Nanobody variants against a HicB-like antitoxin domain

The surface covered by the nanobody spans several strands of the target, a neighbouring helical stretch and nearby loops, mixing hydrophobic and aromatic side chains with many acidic ones. The target is a HicB-like antitoxin domain-containing protein from Synergistales.

Target sequence: MKRGKDVRVYPALLSEEGTYVNVRFPDLPGCVTFGEGYADAIVSARDALGGHLLCLEEDRDPLPVPTPVGKLRPEEGEVTVLIDVRLDTLRKEESQKSVSKNVTIPRWLNELALEAHVNFSSTLQEALRERLGV

Starting nanobody (VHH) sequence: EVQLVESGGGLVQPGGSLTLSCAASGFSVSSHIMAWYRQAPGKKRELVAGIAVFGNIIYADSVKGRFTISRDNAKNSVYLQMNSLRAEDTAVYYCAAPGPVVEFPSGFYEYWGQGTLVTVSS

The predicted pose of the binder on its target:
Amino acid sequence: MKRGKDVRVYPALLSEEGTYVNVRFPDLPGCVTFGEGYADAIVSARDALGGHLLCLEEDRDPLPVPTPVGKLRPEEGEVTVLIDVRLDTLRKEESQKSVSKNVTIPRWLNELALEAHVNFSSTLQEALRERLGV
Amino acid sequence: EVQLVESGGGLVQPGGSLTLSCAASGFSVSSHIMAWYRQAPGKKRELVAGIAVFGNIIYADSVKGRFTISRDNAKNSVYLQMNSLRAEDTAVYYCAAPGPVVEFPSGFYEYWGQGTLVTVSS
């Protein structure tokens, strides 16, 4: 097995609603999703699982221990599927996203910056990097 | 308290367009599945469109290519853009969201709006 991967596996319970498949994670209340057919639902389940676990980590909540498949008691019509995610990859992707910040500056400064064709985003990033020593 | 309030329904000619809105309160639309259902007189309520938390979108076959679901996190609202409307689209349209506890098959959506009527008249 590859060392350094942070792979998490949780069981999902899938249930058909017509041509759609609804998904819940018994260990993760509120982690639900759906797809059109099982293939789409599994892809959506992986996205939902990854997002939910990242949210728990950001909130500093413990990640629940997955229920072993043999101890699950699916309801009638539910199918068990194991869903895996790589948290290490997801953390990296999340840390690389740009965020928007809403700031207020004096009107005179804004007008001078616009006249000089200042790039506000890059200027802010340079200032932050210098202040943080990075 | 959770509330879902639909708006934007009305009378429209075949081939026309409408935008339905669903304003949510008591939770964030960005952290919940949101769905549009419709119910025509004498028929079962049916799924029209759904948008998952992390981006998956589903549509009923009868509306694919004509309807678009979207989410506006700043306004805490979900929209259904309906184009190329047909007489068969006449129904009361409902916005729905799951509750904190989901049990299949009968409990996936707990919260429902009052509905908004769309009439497509030739």
């Amino acid at each position: 097995m590859k060392r350094g991967k942070d792979v998490r596996v949780y069981p999902a319970l899938l249930s058909e609603e017509g041509t759609y498949v609804n998904v819940r994670f018994p260990d993760l209340p509120g982690c639900v999703t759906f797809g059109e057919g099982y293939a789409d639902a599994i892809v959506s389940a992986r996205d939902a699982l990854g997002g939910h676990l990242l949210c728990l980590e950001e909130d500093r909540d413990p990640l629940p221990v997955p229920t072993p498949v043999g101890k699950l008691r699916p309801e009638e019509g539910e199918v068990t599927v194991l869903i895996d995610v790589r948290l290490d990859t997801l953390r990296k992707e999340e840390s690389q996203k740009s965020v928007s910040k809403n700031v207020t500056i004096p009107r005179w400064l804004n007008e001078l910056a616009l006249e000089a064709h200042v790039n506000f985003s890059s200027t802010l990033q340079e200032a932050l990097r210098e202040r943080l020593g990075v | 308290e959770v509330q879902l309030v639909e708006s934007g329904g009305g009378l429209v000619q075949p081939g026309g367009s409408l935008t339905l809105s669903c304003a949510a309160s008591g939770f964030s639309v960005s952290s919940h599945i949101m769905a549009w259902y419709r119910q025509a007189p004498g028929k079962k309520r049916e799924l029209v469109a759904g948008i998952a938390v992390f981006g998956n979108i589903i549509y009923a076959d009868s509306v694919k290519g004509r309807f678009t679901i979207s989410r506006d996190n700043a306004k805490n609202s979900v929209y259904l853009q309906m184009n190329s409307l047909r007489a068969e689209d006449t129904a009361v349209y409902y916005c729905a969201a799951p509750g904190p506890v989901v049990e299949f098959p009968s409990g996936f959506y707990e919260y429902w709006g009052q509905g908004t009527l769309v009439t497509v008249s030739s």

Every gain, loss or lack of change described here is a computed estimate, as is every structure, and nothing is measured. Numbering is sequential along each chain, without an antibody scheme. Mutations are always in the binder and are made on the template, the best design so far.

The first mutant combines N56->D in CDR2 with F108->I in CDR3. The starting design has no reliable placement on the target, so neither old residue has assignable contacts. The mutant is predicted to bind more weakly, and its placement is also uncertain.

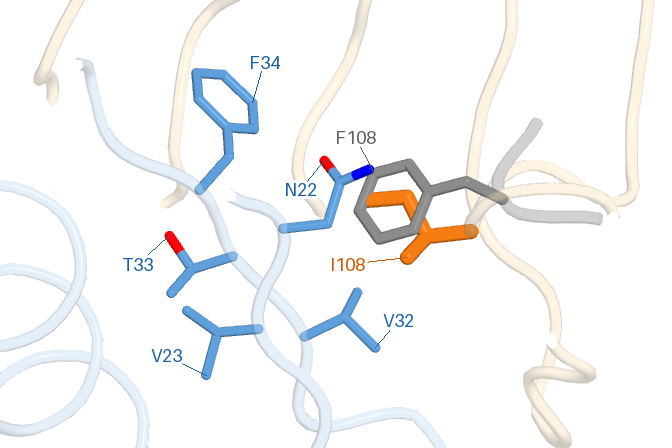
F108->I, with the old side chain in gray, the new one in orange, and target N22, V23, V32, T33 and F34 in blue. Throughout, dashed lines are the polar contacts of just the one model drawn; the text counts only contacts that most of the models share.

F108->Y keeps the aromatic ring and adds a hydroxyl. The modelled interaction gets weaker, with no dependable geometry to explain why.

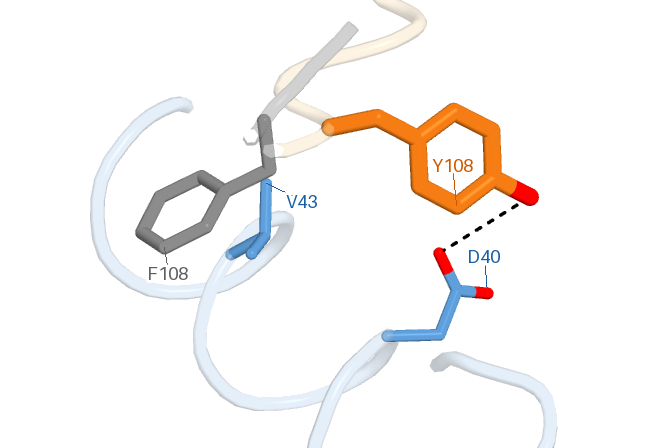
F108->Y with target D40 and V43, the old binder overlaid on the new pose.

A52->S makes a small CDR2 side chain polar. This is predicted to weaken binding, and the pose stays unresolved.

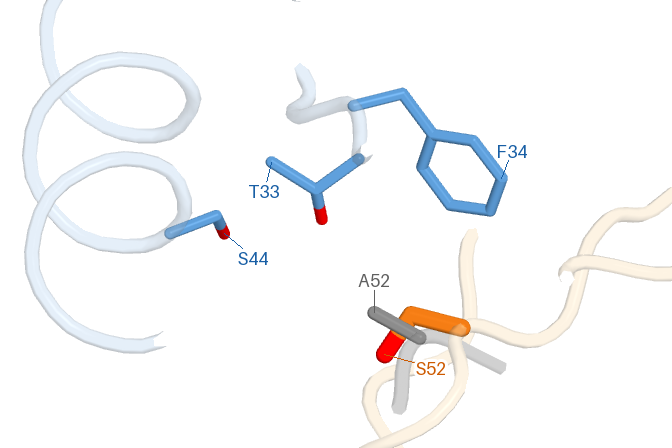
A52->S with target T33, F34 and S44.

F104->E and F108->T replace two CDR3 rings with an acid and a small polar residue. Predicted binding weakens. The binder again lacks a trustworthy pose, and the two effects cannot be separated.

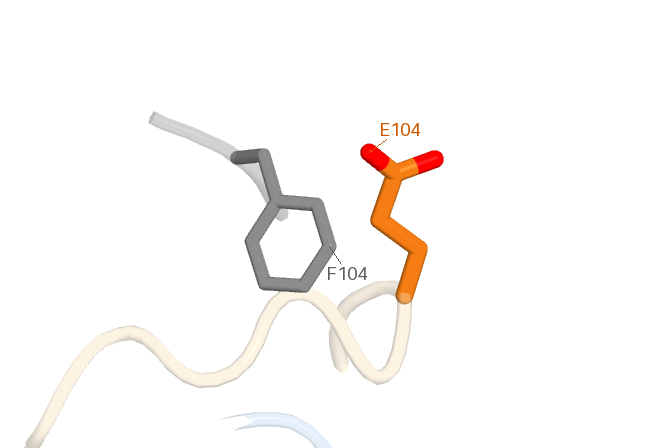
F104->E, the old binder overlaid on the new pose.

V102->E puts a negative charge at a hydrophobic CDR3 position. The mutant is predicted to bind more weakly. An added acid may suit this acidic surface poorly, but there are no reliable contacts to check that against.

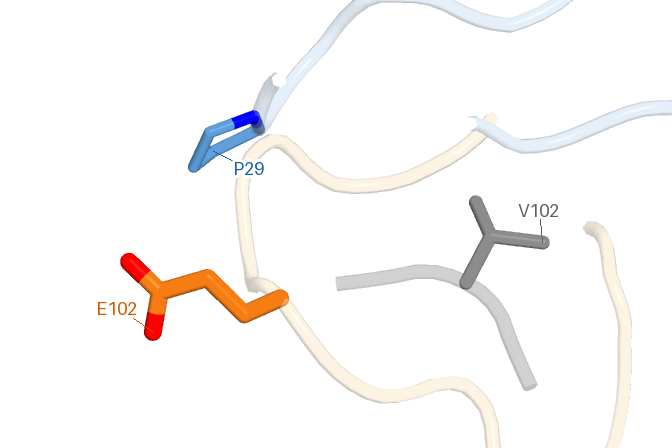
V102->E with target P29, the old binder overlaid on the new pose.

Y109->V exchanges a CDR3 ring for a short branched side chain. The modelled interaction weakens, and the placement remains doubtful.

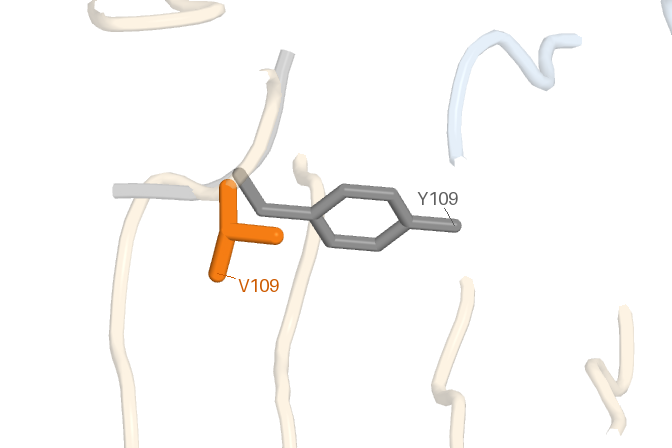
Y109->V, the old binder overlaid on the new pose.

Y59->K in CDR2 and F108->Q in CDR3 trade aromatics for flexible polar side chains. Together they are predicted to weaken binding, with no settled pose to interpret. The starting design is still the template.

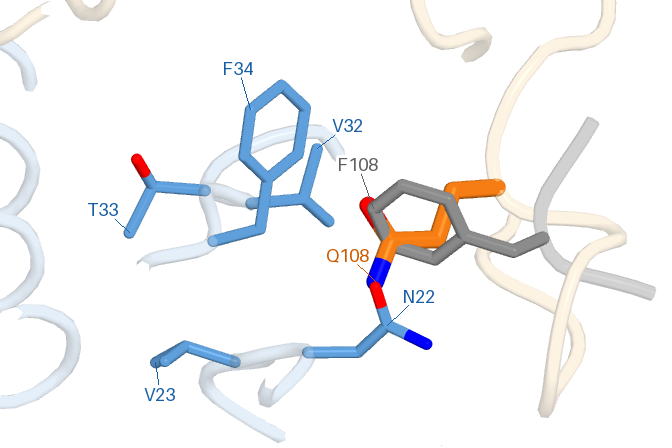
F108->Q with target N22, V23, V32, T33 and F34.

P98->T replaces a proline near the start of CDR3, whose contacts are likewise unknown. This mutant is predicted to bind far more tightly and becomes the template. The binder now takes a well-defined position, with T98 against target V32. Proline restricts the backbone and lacks an amide hydrogen, so its removal may let the loop fit the target, in addition to any benefit from the new contact.

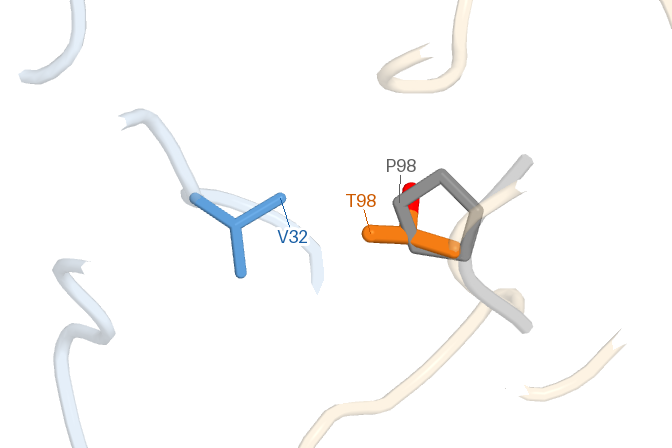
P98->T with target V32.

A52->S is tried on this template together with E103->T. Binder A52 rests against target F34, and the E103 backbone hydrogen bonds to target R24. The modelled interaction gets much weaker, and the defined pose is lost. Serine may be a poor neighbour for the phenyl ring, consistent with its earlier result, but the branched threonine could also disturb CDR3.

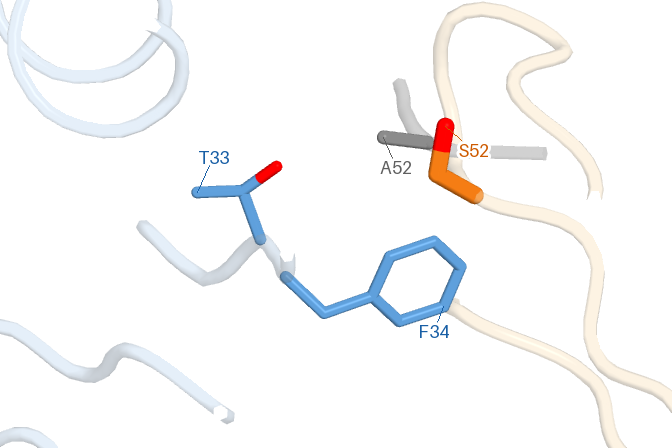
A52->S with target T33 and F34.

P100->L is paired with E103->S. In the template, P100 only grazes target P29 and G30, while E103 makes its backbone bond to target R24. The pair is predicted to weaken binding greatly. L100 forms a backbone-to-backbone hydrogen bond with target G30, and S103 merely brushes target E75. Binder F104 moves from target E75 to S15, N22 and R24, while binder V101 loses target P29 and binder P105 loses target E75. CDR3 appears to rearrange, at a cost the new contacts do not repay.

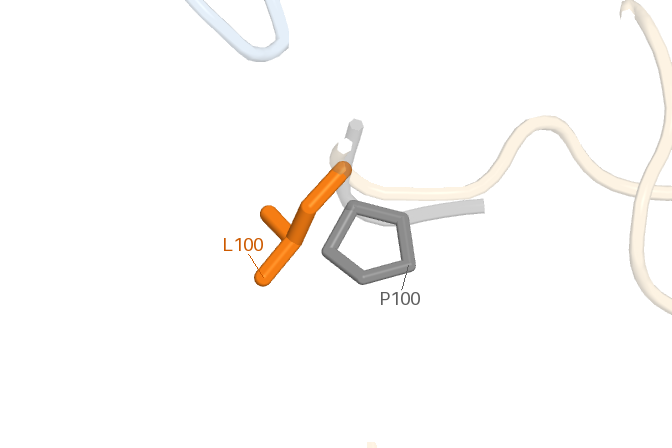
Close-up of P100->L.

I58->V and P105->R alter two loops at once. I58, in CDR2, lies against target Y20, F34 and G35, and P105, in CDR3, against target E75 and E78. The mutant is predicted to bind much more weakly and cannot be placed reliably. Valine may be too short for the aromatic patch, or arginine may fit badly despite its complementary charge.

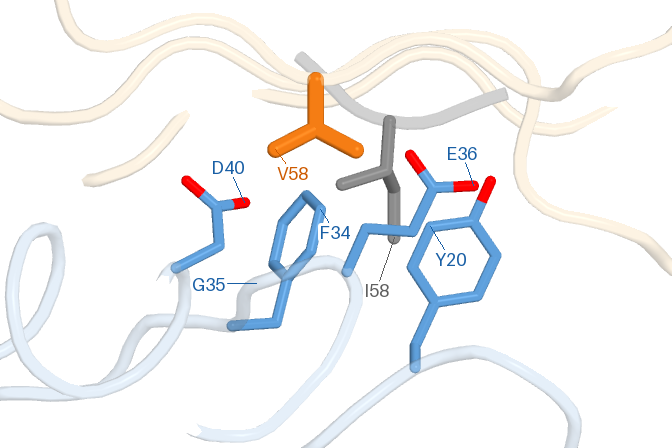
I58->V with target Y20, F34, G35, E36 and D40.

I58->M and P105->G change the same residues, with the same starting contacts. Modelled binding is far weaker. M58 keeps target Y20 and F34 but not G35, and the G105 backbone hydrogen bonds to target E75. Binder N56 shifts its hydrogen bond from target D40 to S44, giving up its packing there, and binder V101 loses target P29. Both replacements are more flexible, which may leave the loops less well set for binding.

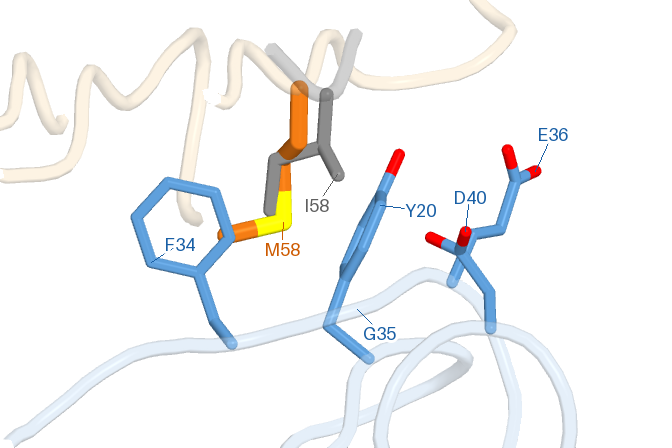
I58->M with target Y20, F34, G35, E36 and D40.

I58->S puts a small polar residue where isoleucine meets the aromatic patch, and F104->W enlarges a ring that leans on target E75. The combination is predicted to weaken binding sharply, leaving no credible pose. All three mutants lacking I58 fare badly, which suggests that its shape matters, though each carries a second mutation.

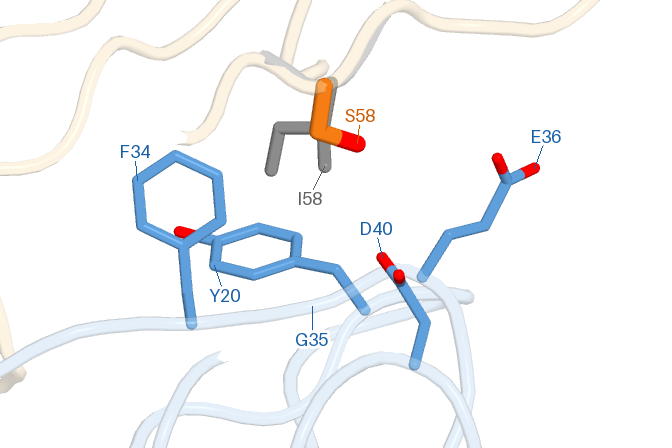
I58->S with target Y20, F34, G35, E36 and D40.

I33->L in CDR1 comes with F104->S. Binder I33 covers target V32, T33 and F34, and F104 sits against target E75. The modelled interaction gets stronger, and both mutations enter the template. L33 keeps the same partners, while S104 makes only glancing contact with target R24 and E75. Leucine may fit the strand better, or serine may suit the charged surroundings better than a phenyl ring. Neither is tested alone.

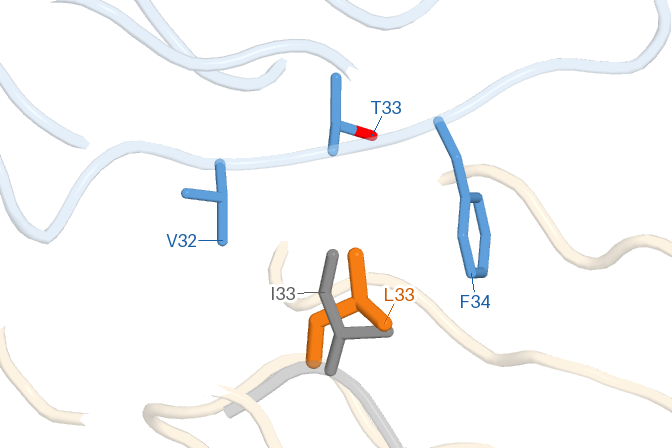
I33->L with target V32, T33 and F34.

Y109->T removes a ring that just skims target E17 and F34. The mutant is predicted to bind far more weakly, and its placement becomes uncertain. Such light contacts do not explain the loss. Since valine here was also unfavorable, the tyrosine may support the shape of CDR3.

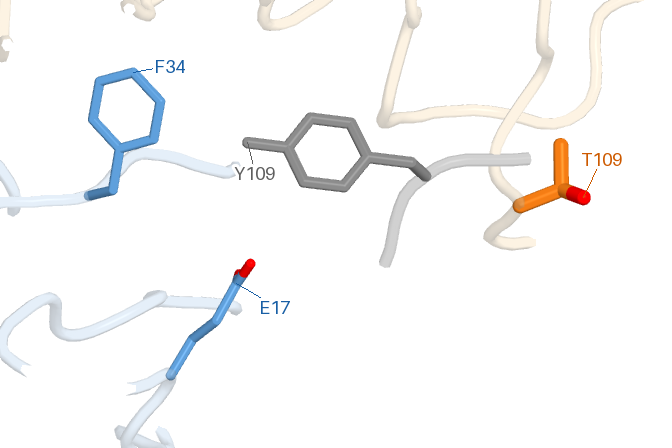
Y109->T with target E17 and F34, the mutant overlaid on the template's pose.

P100->Q replaces the proline at the fringe of target P29 and G30. Predicted binding is essentially unchanged, so the template keeps proline. Q100 makes the same faint contacts, suggesting that the proline ring is not essential here.

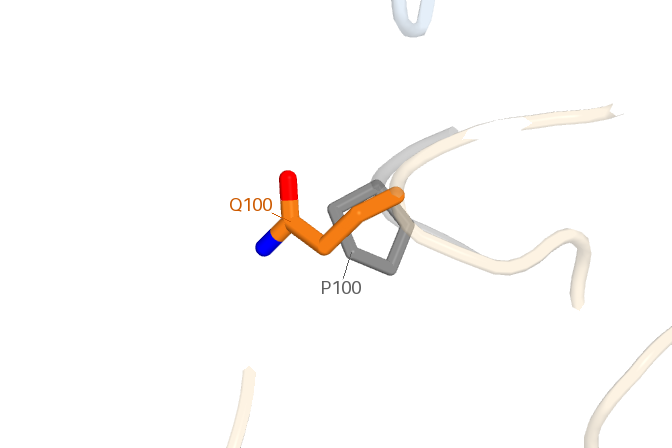
Close-up of P100->Q.

N56->K and P105->K add two positive charges. Binder N56 hydrogen bonds to target D40 and the F34 backbone and rests on S44, while P105 lies against target E75 and E78. The pair is predicted to strengthen binding and is carried forward. K56 forms a salt bridge with target D40 and lies along F34 and S44. K105 contacts target S15 and E78, hydrogen bonds through its backbone to E75, and bonds to the backbone of E76. Binder F54 also gains target C55, and binder I58 gains target E36. Charge complementarity is a likely reason, though the share of each lysine is unknown, and the earlier mutant containing R105 shows that a positive charge there is no guarantee.

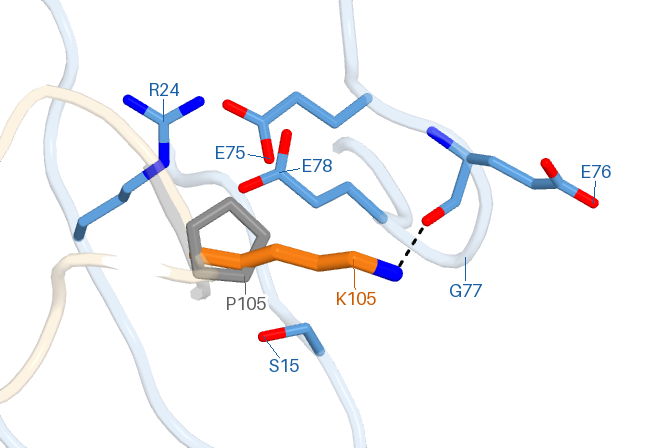
P105->K with target S15, R24, E75, E76, G77 and E78.

K56->H replaces the lysine that pairs with target D40 and touches F34 and S44. The modelled interaction stays about level, and lysine remains in the template. H56 keeps the F34 and S44 contacts and hydrogen bonds to D40, while the backbone of binder Y59 gains a hydrogen bond to target E36. These bonds can apparently stand in for the salt bridge.

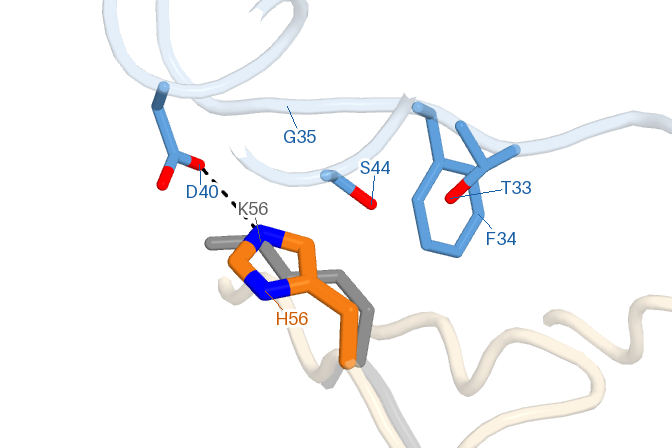
K56->H with target T33, F34, G35, D40 and S44.

The best design overall carries I33->L, N56->K, P98->T, F104->S and P105->K. It is predicted to bind far more tightly than the start, with a confidently modelled interface.

Final sequence: EVQLVESGGGLVQPGGSLTLSCAASGFSVSSHLMAWYRQAPGKKRELVAGIAVFGKIIYADSVKGRFTISRDNAKNSVYLQMNSLRAEDTAVYYCAATGPVVESKSGFYEYWGQGTLVTVSS

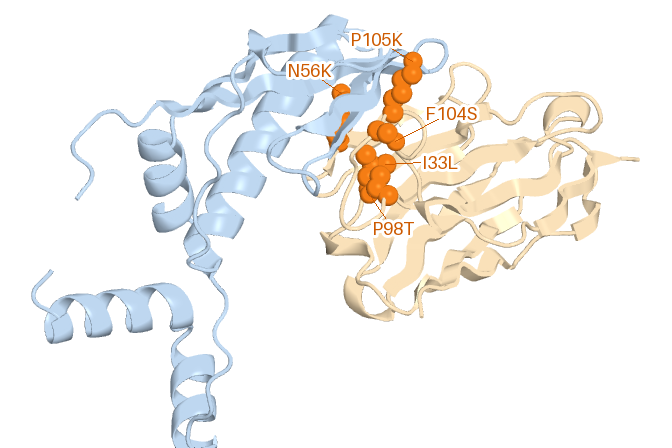
The final complex, with the target in pale blue, the binder in pale orange and side chains that differ from the start as orange spheres.

The predictions favor a binder that covers the target's exposed strands with largely hydrophobic side chains. Binder L33, T98, V102 and F108 gather around target V32, while L33 and I58 cover target F34, L47 and I58 meet target Y20, and the small A52 sits against target T33. Binder F54 lays its ring on the helix at target G51, H52 and C55. The clearest single preference is threonine over proline at binder position 98.

Around this core, the predictions favor partners for the target's acids: lysine or histidine at binder position 56 for target D40, and K105 beside the target loop from E75 to E78. Framework residues Y37 and K64 serve target E17 and E36 in the model, though neither is varied. Backbone hydrogen bonds also tie binder Y59 and A60 to target Y20, V102 to target P29, and E103 to target R24.

The predictions disfavor small replacements for binder Y109 and, on the uncertainly placed starting design, serine at 52, glutamate at 102 and tyrosine in place of F108. They also suggest keeping I58 and E103, although that evidence comes only from double mutants.